Student: The target is a surface-adhesin E family protein from an unclassified Burkholderia: MKRLFAPVLVSMVLVGTAHSANWQELTRGDHVRLLVDLGSMKFDSAGFVRAWVKWEYDSPQTWTENIRYKTKVVQYNIDCRGGRFDNPAGYIYRSDGTVATSWDLPSPMKSIVPDSVADVVTTGLCAGSR

The starting binder is a nanobody: QVQLQESGGGLVQAGGSLRLSCAVSGSTFDIEVLGWYRQAPGKQREFVASIAFFGLTEYRDSVKGRFTISRDNAKNTVYLQMNSLKPEDTAVYYCNARVETARGSFGVEDYWGQGTQVTVSS

The two are predicted to dock like this:
Amino acid sequence: MKRLFAPVLVSMVLVGTAHSANWQELTRGDHVRLLVDLGSMKFDSAGFVRAWVKWEYDSPQTWTENIRYKTKVVQYNIDCRGGRFDNPAGYIYRSDGTVATSWDLPSPMKSIVPDSVADVVTTGLCAGSR
Amino acid sequence: QVQLQESGGGLVQAGGSLRLSCAVSGSTFDIEVLGWYRQAPGKQREFVASIAFFGLTEYRDSVKGRFTISRDNAKNTVYLQMNSLKPEDTAVYYCNARVETARGSFGVEDYWGQGTQVTVSS
Repeated sequence: MKRLFAPVLVSMVLVGTAHSANWQELTRGDHVRLLVDLGSMKFDSAGFVRAWVKWEYDSPQTWTENIRYKTKVVQYNIDCRGGRFDNPAGYIYRSDGTVATSWDLPSPMKSIVPDSVADVVTTGLCAGSR
Repeated sequence: QVQLQESGGGLVQAGGSLRLSCAVSGSTFDIEVLGWYRQAPGKQREFVASIAFFGLTEYRDSVKGRFTISRDNAKNTVYLQMNSLKPEDTAVYYCNARVETARGSFGVEDYWGQGTQVTVSS
């Protein structure tokens, strides 16, 4: 009785571990647009909104002296009722799409200053949760 | 608008130490990166050190291990501790804030202080 054990290549498909991104333009400037991922956006009953926001620049920018980037993706945690936010996580991408740097740590909540970038972002994201 | 004011410069002998301070005021909540640059007479301004809002630090190779950048968020102040100073560290030191802005074209803007002189004698 000959049992041939051929090695079975099991293609491990990582199913269901990534959300389906749904990037929608929130606003734009002359050389950049801001997008929100509606696919991962979350609201809670306390009036908090959590969302990923992306900056897409037309050309590479200087983030720090040693970091050139074209895309920035930042998590917003927004207290829509209290008018505060933080950025607990984020990714800075080079023009070739590789990660230049990232962070994943809570920060103190900051006030939303009128006419700031945070004001633009939170105005768009908080409109549905008030 | 961000305003930056450096202090703590002066004359020091080689091997000595100085601590520079930069008081940051105005619309400080959009500051992505704070940094120090320097310019010696007849030379281009050069990077010295930076600190991102989440704590990542970067240094020019020639100062790494001798200089330390830090910030005190309660005081809105960034510091440059300069140890083991050399005559080649002589320059005007400038504080820089890299700010993400919603005005005009949405982008990154740089704000600069007026500078503080550091002179290292041999």

With each chain numbered sequentially, how does it sit?

Tutor: The structures and outcomes are all model predictions, so experiments could disagree. The binder's Val33, Ala52 and Phe54 gather around target Trp63, while its Phe53 and Phe54 meet target Trp103. Its Glu32 and Glu100 form salt bridges with target Lys72, and its Phe106 lies against target Thr27, Arg28, Gly29, Leu34 and Val120.

Student: With that as the baseline, what does E32Y+A102E do?

Tutor: Predicted binding is reduced. In CDR1, Tyr32 rests on target Trp63 but gives up glutamate's hydrogen bond there and its salt bridge to Lys72. In CDR3, Glu102 only grazes target Ser116 and Val117, where alanine fitted closely. Either mutation could be responsible.

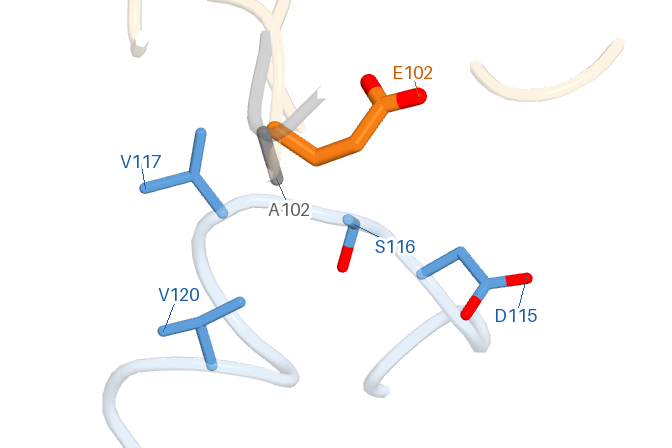
A102E is shown with the old side chain gray, the new one orange, and target Asp115, Ser116 and Val117 blue. Throughout, dashed lines are the polar contacts of just the one model drawn; the description keeps to bonds found in a majority of the models.

Student: What about V33I+E58D?

Tutor: The modelled interaction gets stronger, and this becomes the baseline. In CDR2, Asp58 keeps the hydrogen bond to target Thr64 and adds bonds to Asn66, including its backbone, so the shorter acid may suit this loop. CDR1's Ile33, which keeps target Trp63 but leaves Thr64, could also contribute.

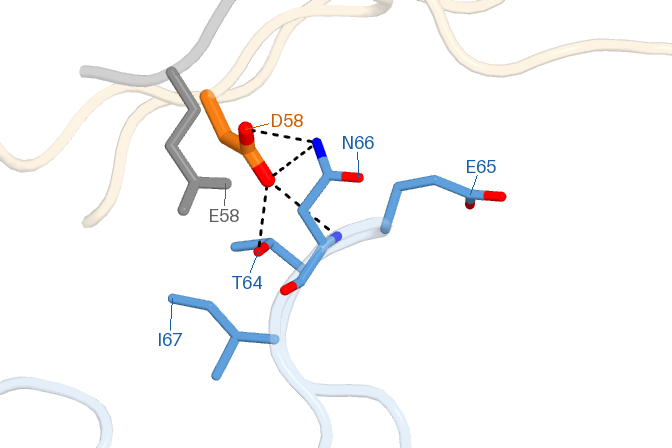
E58D is shown beside target Thr64, Glu65 and Asn66.

Student: And F53L+L56M, both in CDR2?

Tutor: Predicted binding is greatly reduced. Phe53 lies against target Asn87 and Trp103, whereas leucine merely brushes Lys110. Met56 preserves the contacts with target Trp63 and Thr101, which makes the missing ring the likelier cause.

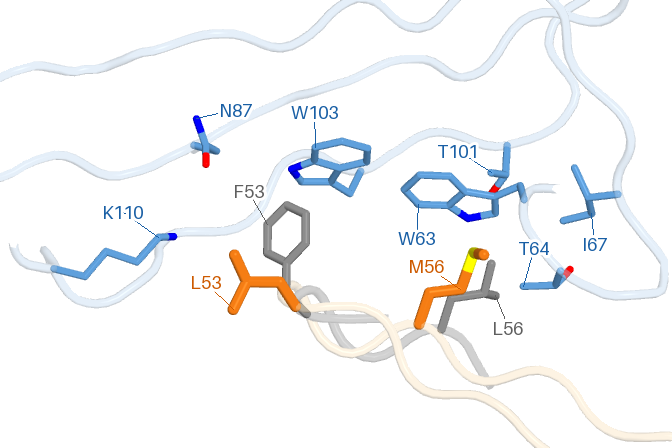
F53L+L56M is shown with target Trp63, Asn87, Thr101 and Trp103.

Student: How does F53I+R98L fare?

Tutor: It is predicted to impair binding severely. No reliable pose emerges, so the new contacts are unknown. The mutations remove both the Phe53 ring and the CDR3 arginine that hydrogen-bonds to the backbone of target Thr62 and Trp63, something leucine's side chain cannot do.

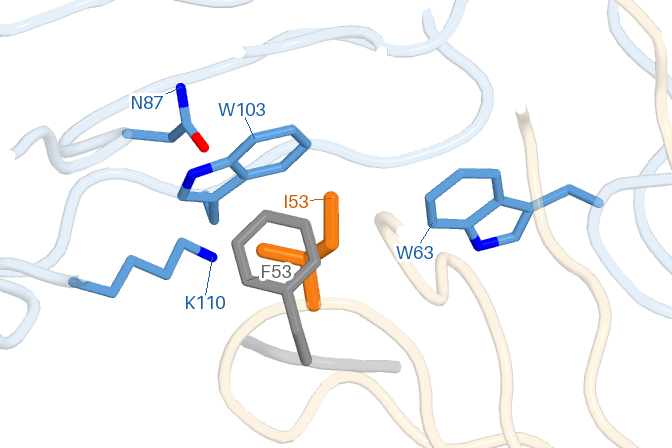
F53I is shown near target Asn87 and Trp103.

Student: What happens with L56E+R103W+F106M?

Tutor: The modelled interaction gets much weaker. In CDR3, Met106 abandons phenylalanine's broad target patch around Leu34, and Trp103 stays against target Asp115 but loses a backbone hydrogen bond. Glu56 bonds to target Thr101 while leaving Trp63. Lost nonpolar packing plausibly outweighs that new bond.

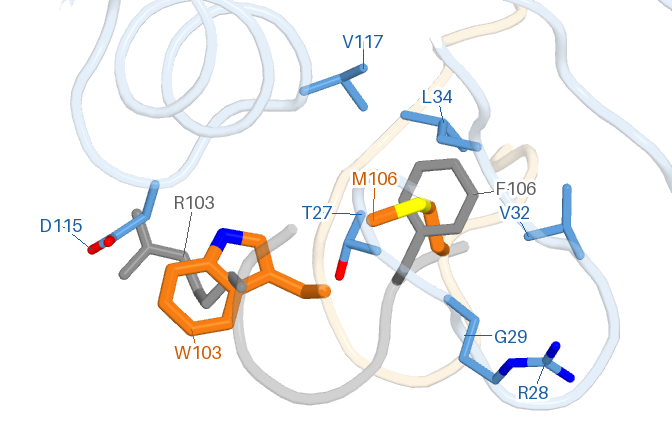
R103W+F106M is shown with target Thr27, Leu34 and Asp115.

Student: And A102R+F106W, in CDR3?

Tutor: Predicted binding is reduced. Arg102 touches target Asp115 without alanine's backbone hydrogen bond. Trp106 holds part of the target patch and reaches Val120, but loses Gly29, Val32 and Trp55, suggesting that the larger ring sits differently.

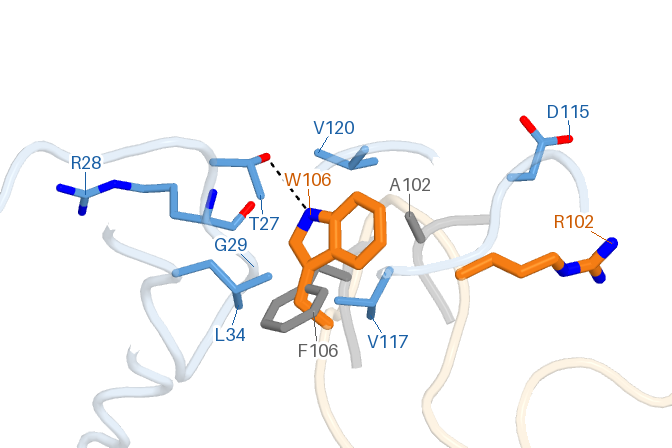
A102R+F106W is shown with target Leu34, Asp115 and Val120.

Student: What does F29D+E100P do?

Tutor: Predicted binding is essentially unchanged, so the baseline stays. In CDR1, Asp29 still touches target Lys110 and adds a hydrogen bond to Ser111's backbone. In CDR3, Pro100 meets target Val117 but forfeits glutamate's bonds to Trp55, Tyr57 and Lys72. The contacts don't explain why those losses cost so little.

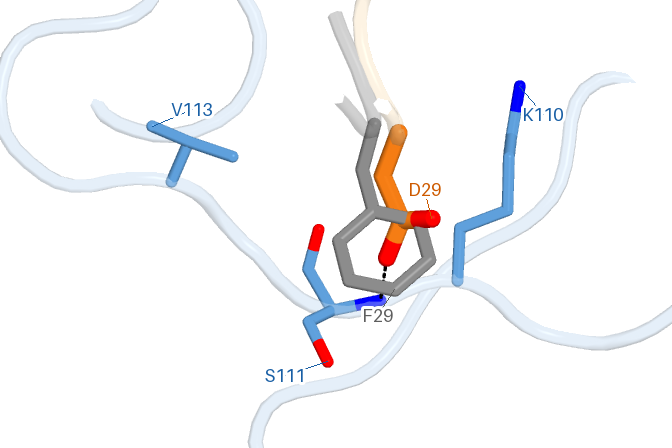
F29D is shown beside target Lys110, Ser111 and Val113.

Student: How about F53Y+D58I+F106Y?

Tutor: This design is predicted to impair binding greatly. Nonpolar Ile58 cannot reproduce aspartate's hydrogen bonds to target Thr64 and Asn66. Tyr53 leaves target Trp103 and bonds to Pro108's backbone, while Tyr106 bonds to target Thr27 but loses Val32, Trp55 and Val117. The new bonds apparently fail to compensate.

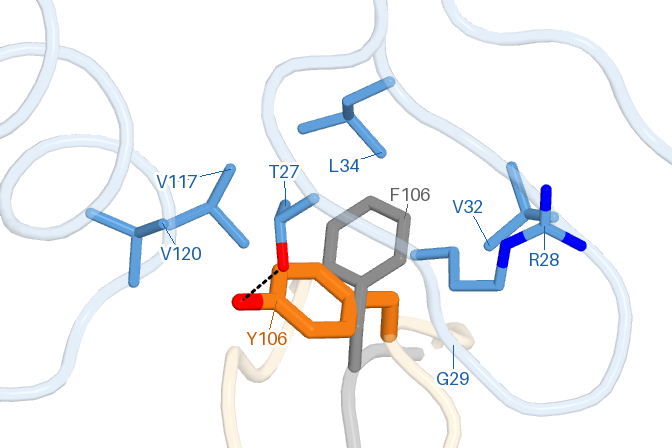
F106Y is shown among target Thr27, Val32, Leu34 and Val117.

Student: And E32W+F54L?

Tutor: The modelled interaction gets far weaker, with no dependable placement of the binder. Tryptophan cannot replace Glu32's salt bridge to target Lys72, and leucine removes the CDR2 ring lying against target Trp63 and Trp103. Both losses may matter.

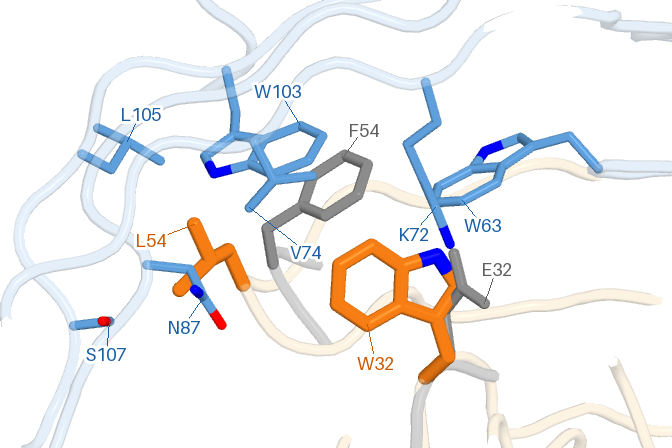
E32W+F54L is shown with target Trp63, Lys72 and Trp103.

Student: What comes of D30R+F53Y?

Tutor: Predicted binding is reduced. In CDR1, Arg30 trades contact with target Val113 and Ser116 for a hydrogen bond to Asn87. Tyr53 again leaves target Trp103, hinting that its hydroxyl is awkward here. Binder Glu32 also loses its hold on target Trp63 and Lys72.

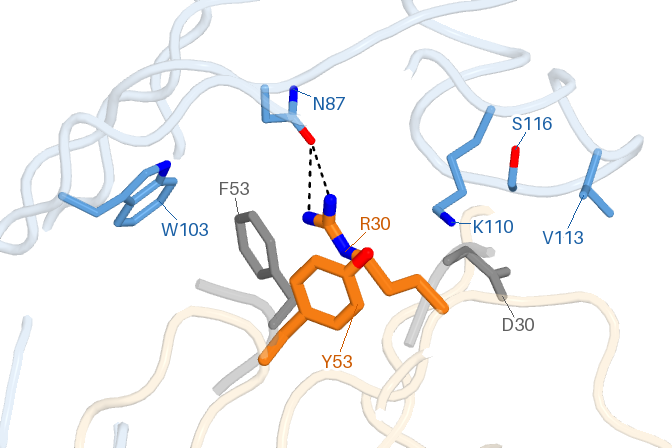
D30R+F53Y is shown with target Asn87, Trp103 and Val113.

Student: What about F53M+L56A+V108A?

Tutor: Predicted binding is sharply reduced, and the pose is too uncertain to read. Phe53 loses its ring, Leu56 is trimmed where it meets target Trp63 and Thr101, and CDR3's Val108, which only skims target Tyr57, shrinks too. This design cannot separate their effects.

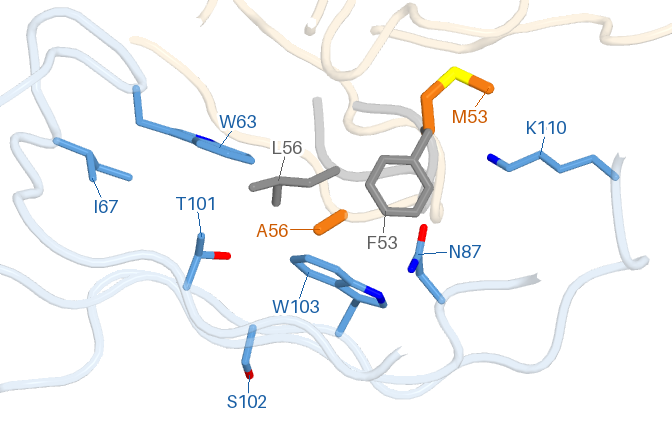
F53M+L56A is shown with target Trp63, Thr101 and Trp103.

Student: And F29D+I33T+G107R?

Tutor: It is predicted to improve binding and becomes the baseline. Asp29 keeps phenylalanine's contacts with target Lys110 and Ser111 and adds hydrogen bonds to that serine. Thr33 still meets target Trp63, while CDR3's Arg107, like glycine, has no consistent partner. The new bonds may help, but F29D also appears in the earlier neutral design, so credit is uncertain.

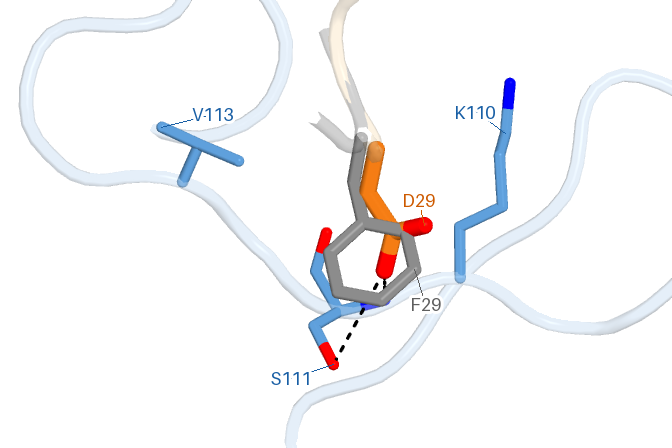
F29D is shown near target Lys110, Ser111 and Val113.

Student: What does G104Y+S105G do in CDR3?

Tutor: Predicted binding is about the same, and neither mutation is kept. Both positions start with little target contact. Gly105 gains a backbone hydrogen bond with target Asp30, which Tyr104 only brushes. Meanwhile binder Asp29 loses its bonds to target Ser111, perhaps offsetting the gain.

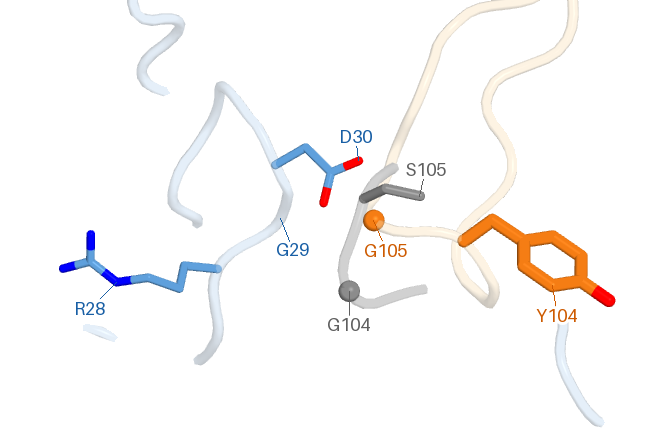
G104Y+S105G is shown beside target Arg28, Gly29 and Asp30.

Student: How does D30L+D58T fare?

Tutor: The modelled interaction gets much weaker. Leu30 loses aspartate's contacts with target Val113 and Ser116. Thr58 makes neither of the hydrogen bonds to target Thor64 and Asn66, so being small and polar may not suffice there.

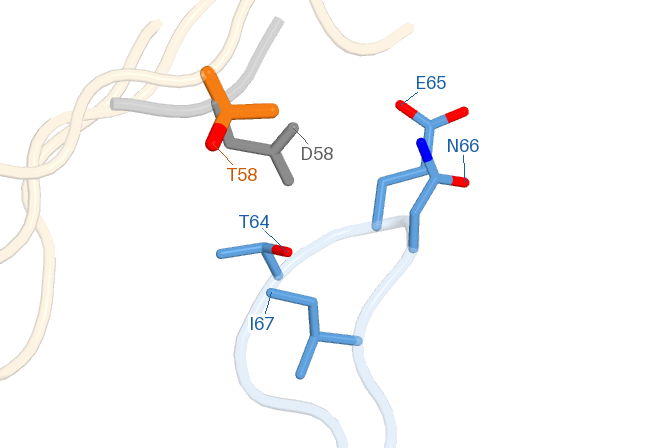
D58T is shown beside target Thr64 and Asn66.

Student: And D58H+F106Q?

Tutor: Predicted binding is greatly reduced, and no trustworthy pose results. Histidine replaces the carboxylate that bonds to target Thr64 and Asn66, while glutamine puts a polar amide where a ring meets target Val32, Leu34 and Val117. Two separate anchors are probably disturbed together.

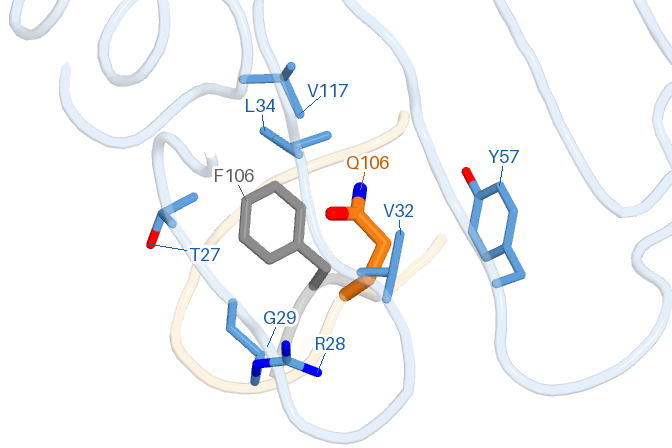
F106Q is shown among target Val32, Leu34 and Val117.

Student: What happens with L56A+V108I?

Tutor: Predicted binding is improved, making this the baseline. Ile108 reaches target Tyr57 and Gln61, where valine has no lasting contact, while Ala56 largely withdraws from target Thr101. Isoleucine's extra reach may help, though CDR1 also shifts: binder Asp29 moves from target Ser111 to Val113, and binder Asp30 bonds to target Val117's backbone.

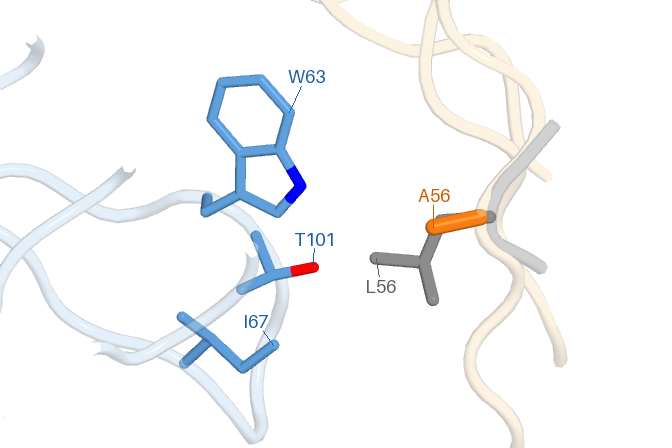
L56A is shown with target Trp63, Ile67 and Thr101.

Student: How about F54H+R107N?

Tutor: It is predicted to impair binding severely. The smaller, more polar His54 keeps target Trp103 but loses Trp63 and Thr101. In this baseline, Arg107 forms a salt bridge with target Asp30, which neutral asparagine cannot maintain.

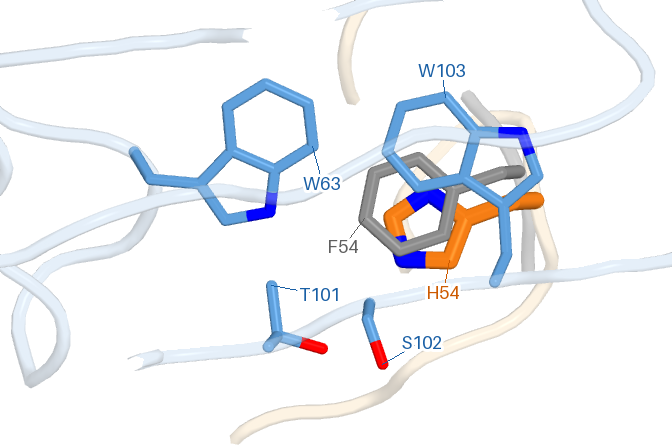
F54H is shown with target Trp63, Thr101 and Trp103.

Student: And S50P+F54G, in CDR2?

Tutor: The modelled interaction gets weaker. Gly54 has no side chain to fill the space among target Trp63, Thr101 and Trp103. Pro50 settles against target Trp63 and Thr64, where serine makes scant contact, possibly cushioning the loss.

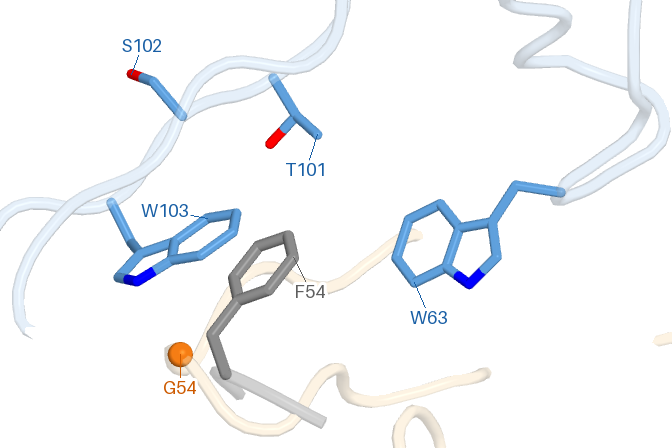
F54G is shown near target Trp63, Thr101 and Trp103.

Student: Which design comes out best overall?

Tutor: The one carrying F29D+V33T+L56A+E58D+G107R+V108I. Its predicted binding is much improved over the start, and its interface is modelled with confidence: QVQLQESGGGLVQAGGSLRLSCAVSGSTDDIETLGWYRQAPGKQREFVASIAFFGATDYRDSVKGRFTISRDNAKNTVYLQMNSLKPEDTAVYYCNARVETARGSFRIEDYWGQGTQVTVSS

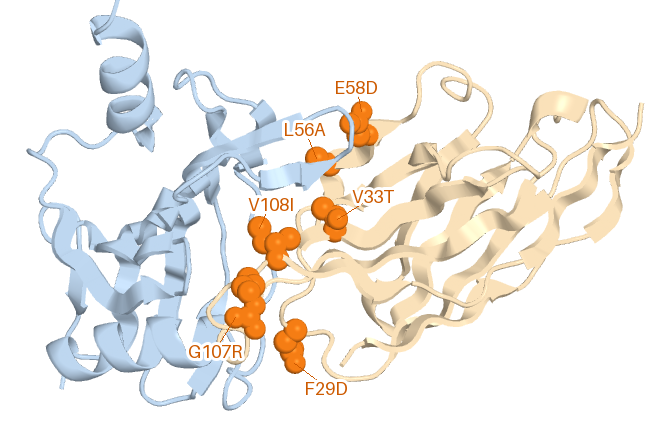
The final complex is shown with the target pale blue, the binder pale orange, and side chains that differ from the start as orange spheres.

Student: So what does this target want from a binder?

Tutor: The predictions favor two aromatic anchors: binder Phe53 and Phe54 against target Trp63 and Trp103, and binder Phe106 on the target patch around Val32, Leu34 and Val117. Every design replacing one of these rings fares worse, even with another aromatic, although other mutations always come along.

Around them, the predictions favor a short acid at binder position 58 for target Thr64 and Asn66, Glu32 facing target Lys72, and Arg98 bonding to the target backbone. The best design also pairs Arg107 with target Asp30 and lays Ile108 against target Tyr57 and Gln61. Binder positions 29, 33 and 56 appear more forgiving, accepting aspartate, threonine and alanine respectively.

They argue against replacing the binder's acids at 30, 32 and 58, and against giving up well-fitted ring packing for an extra hydrogen bond.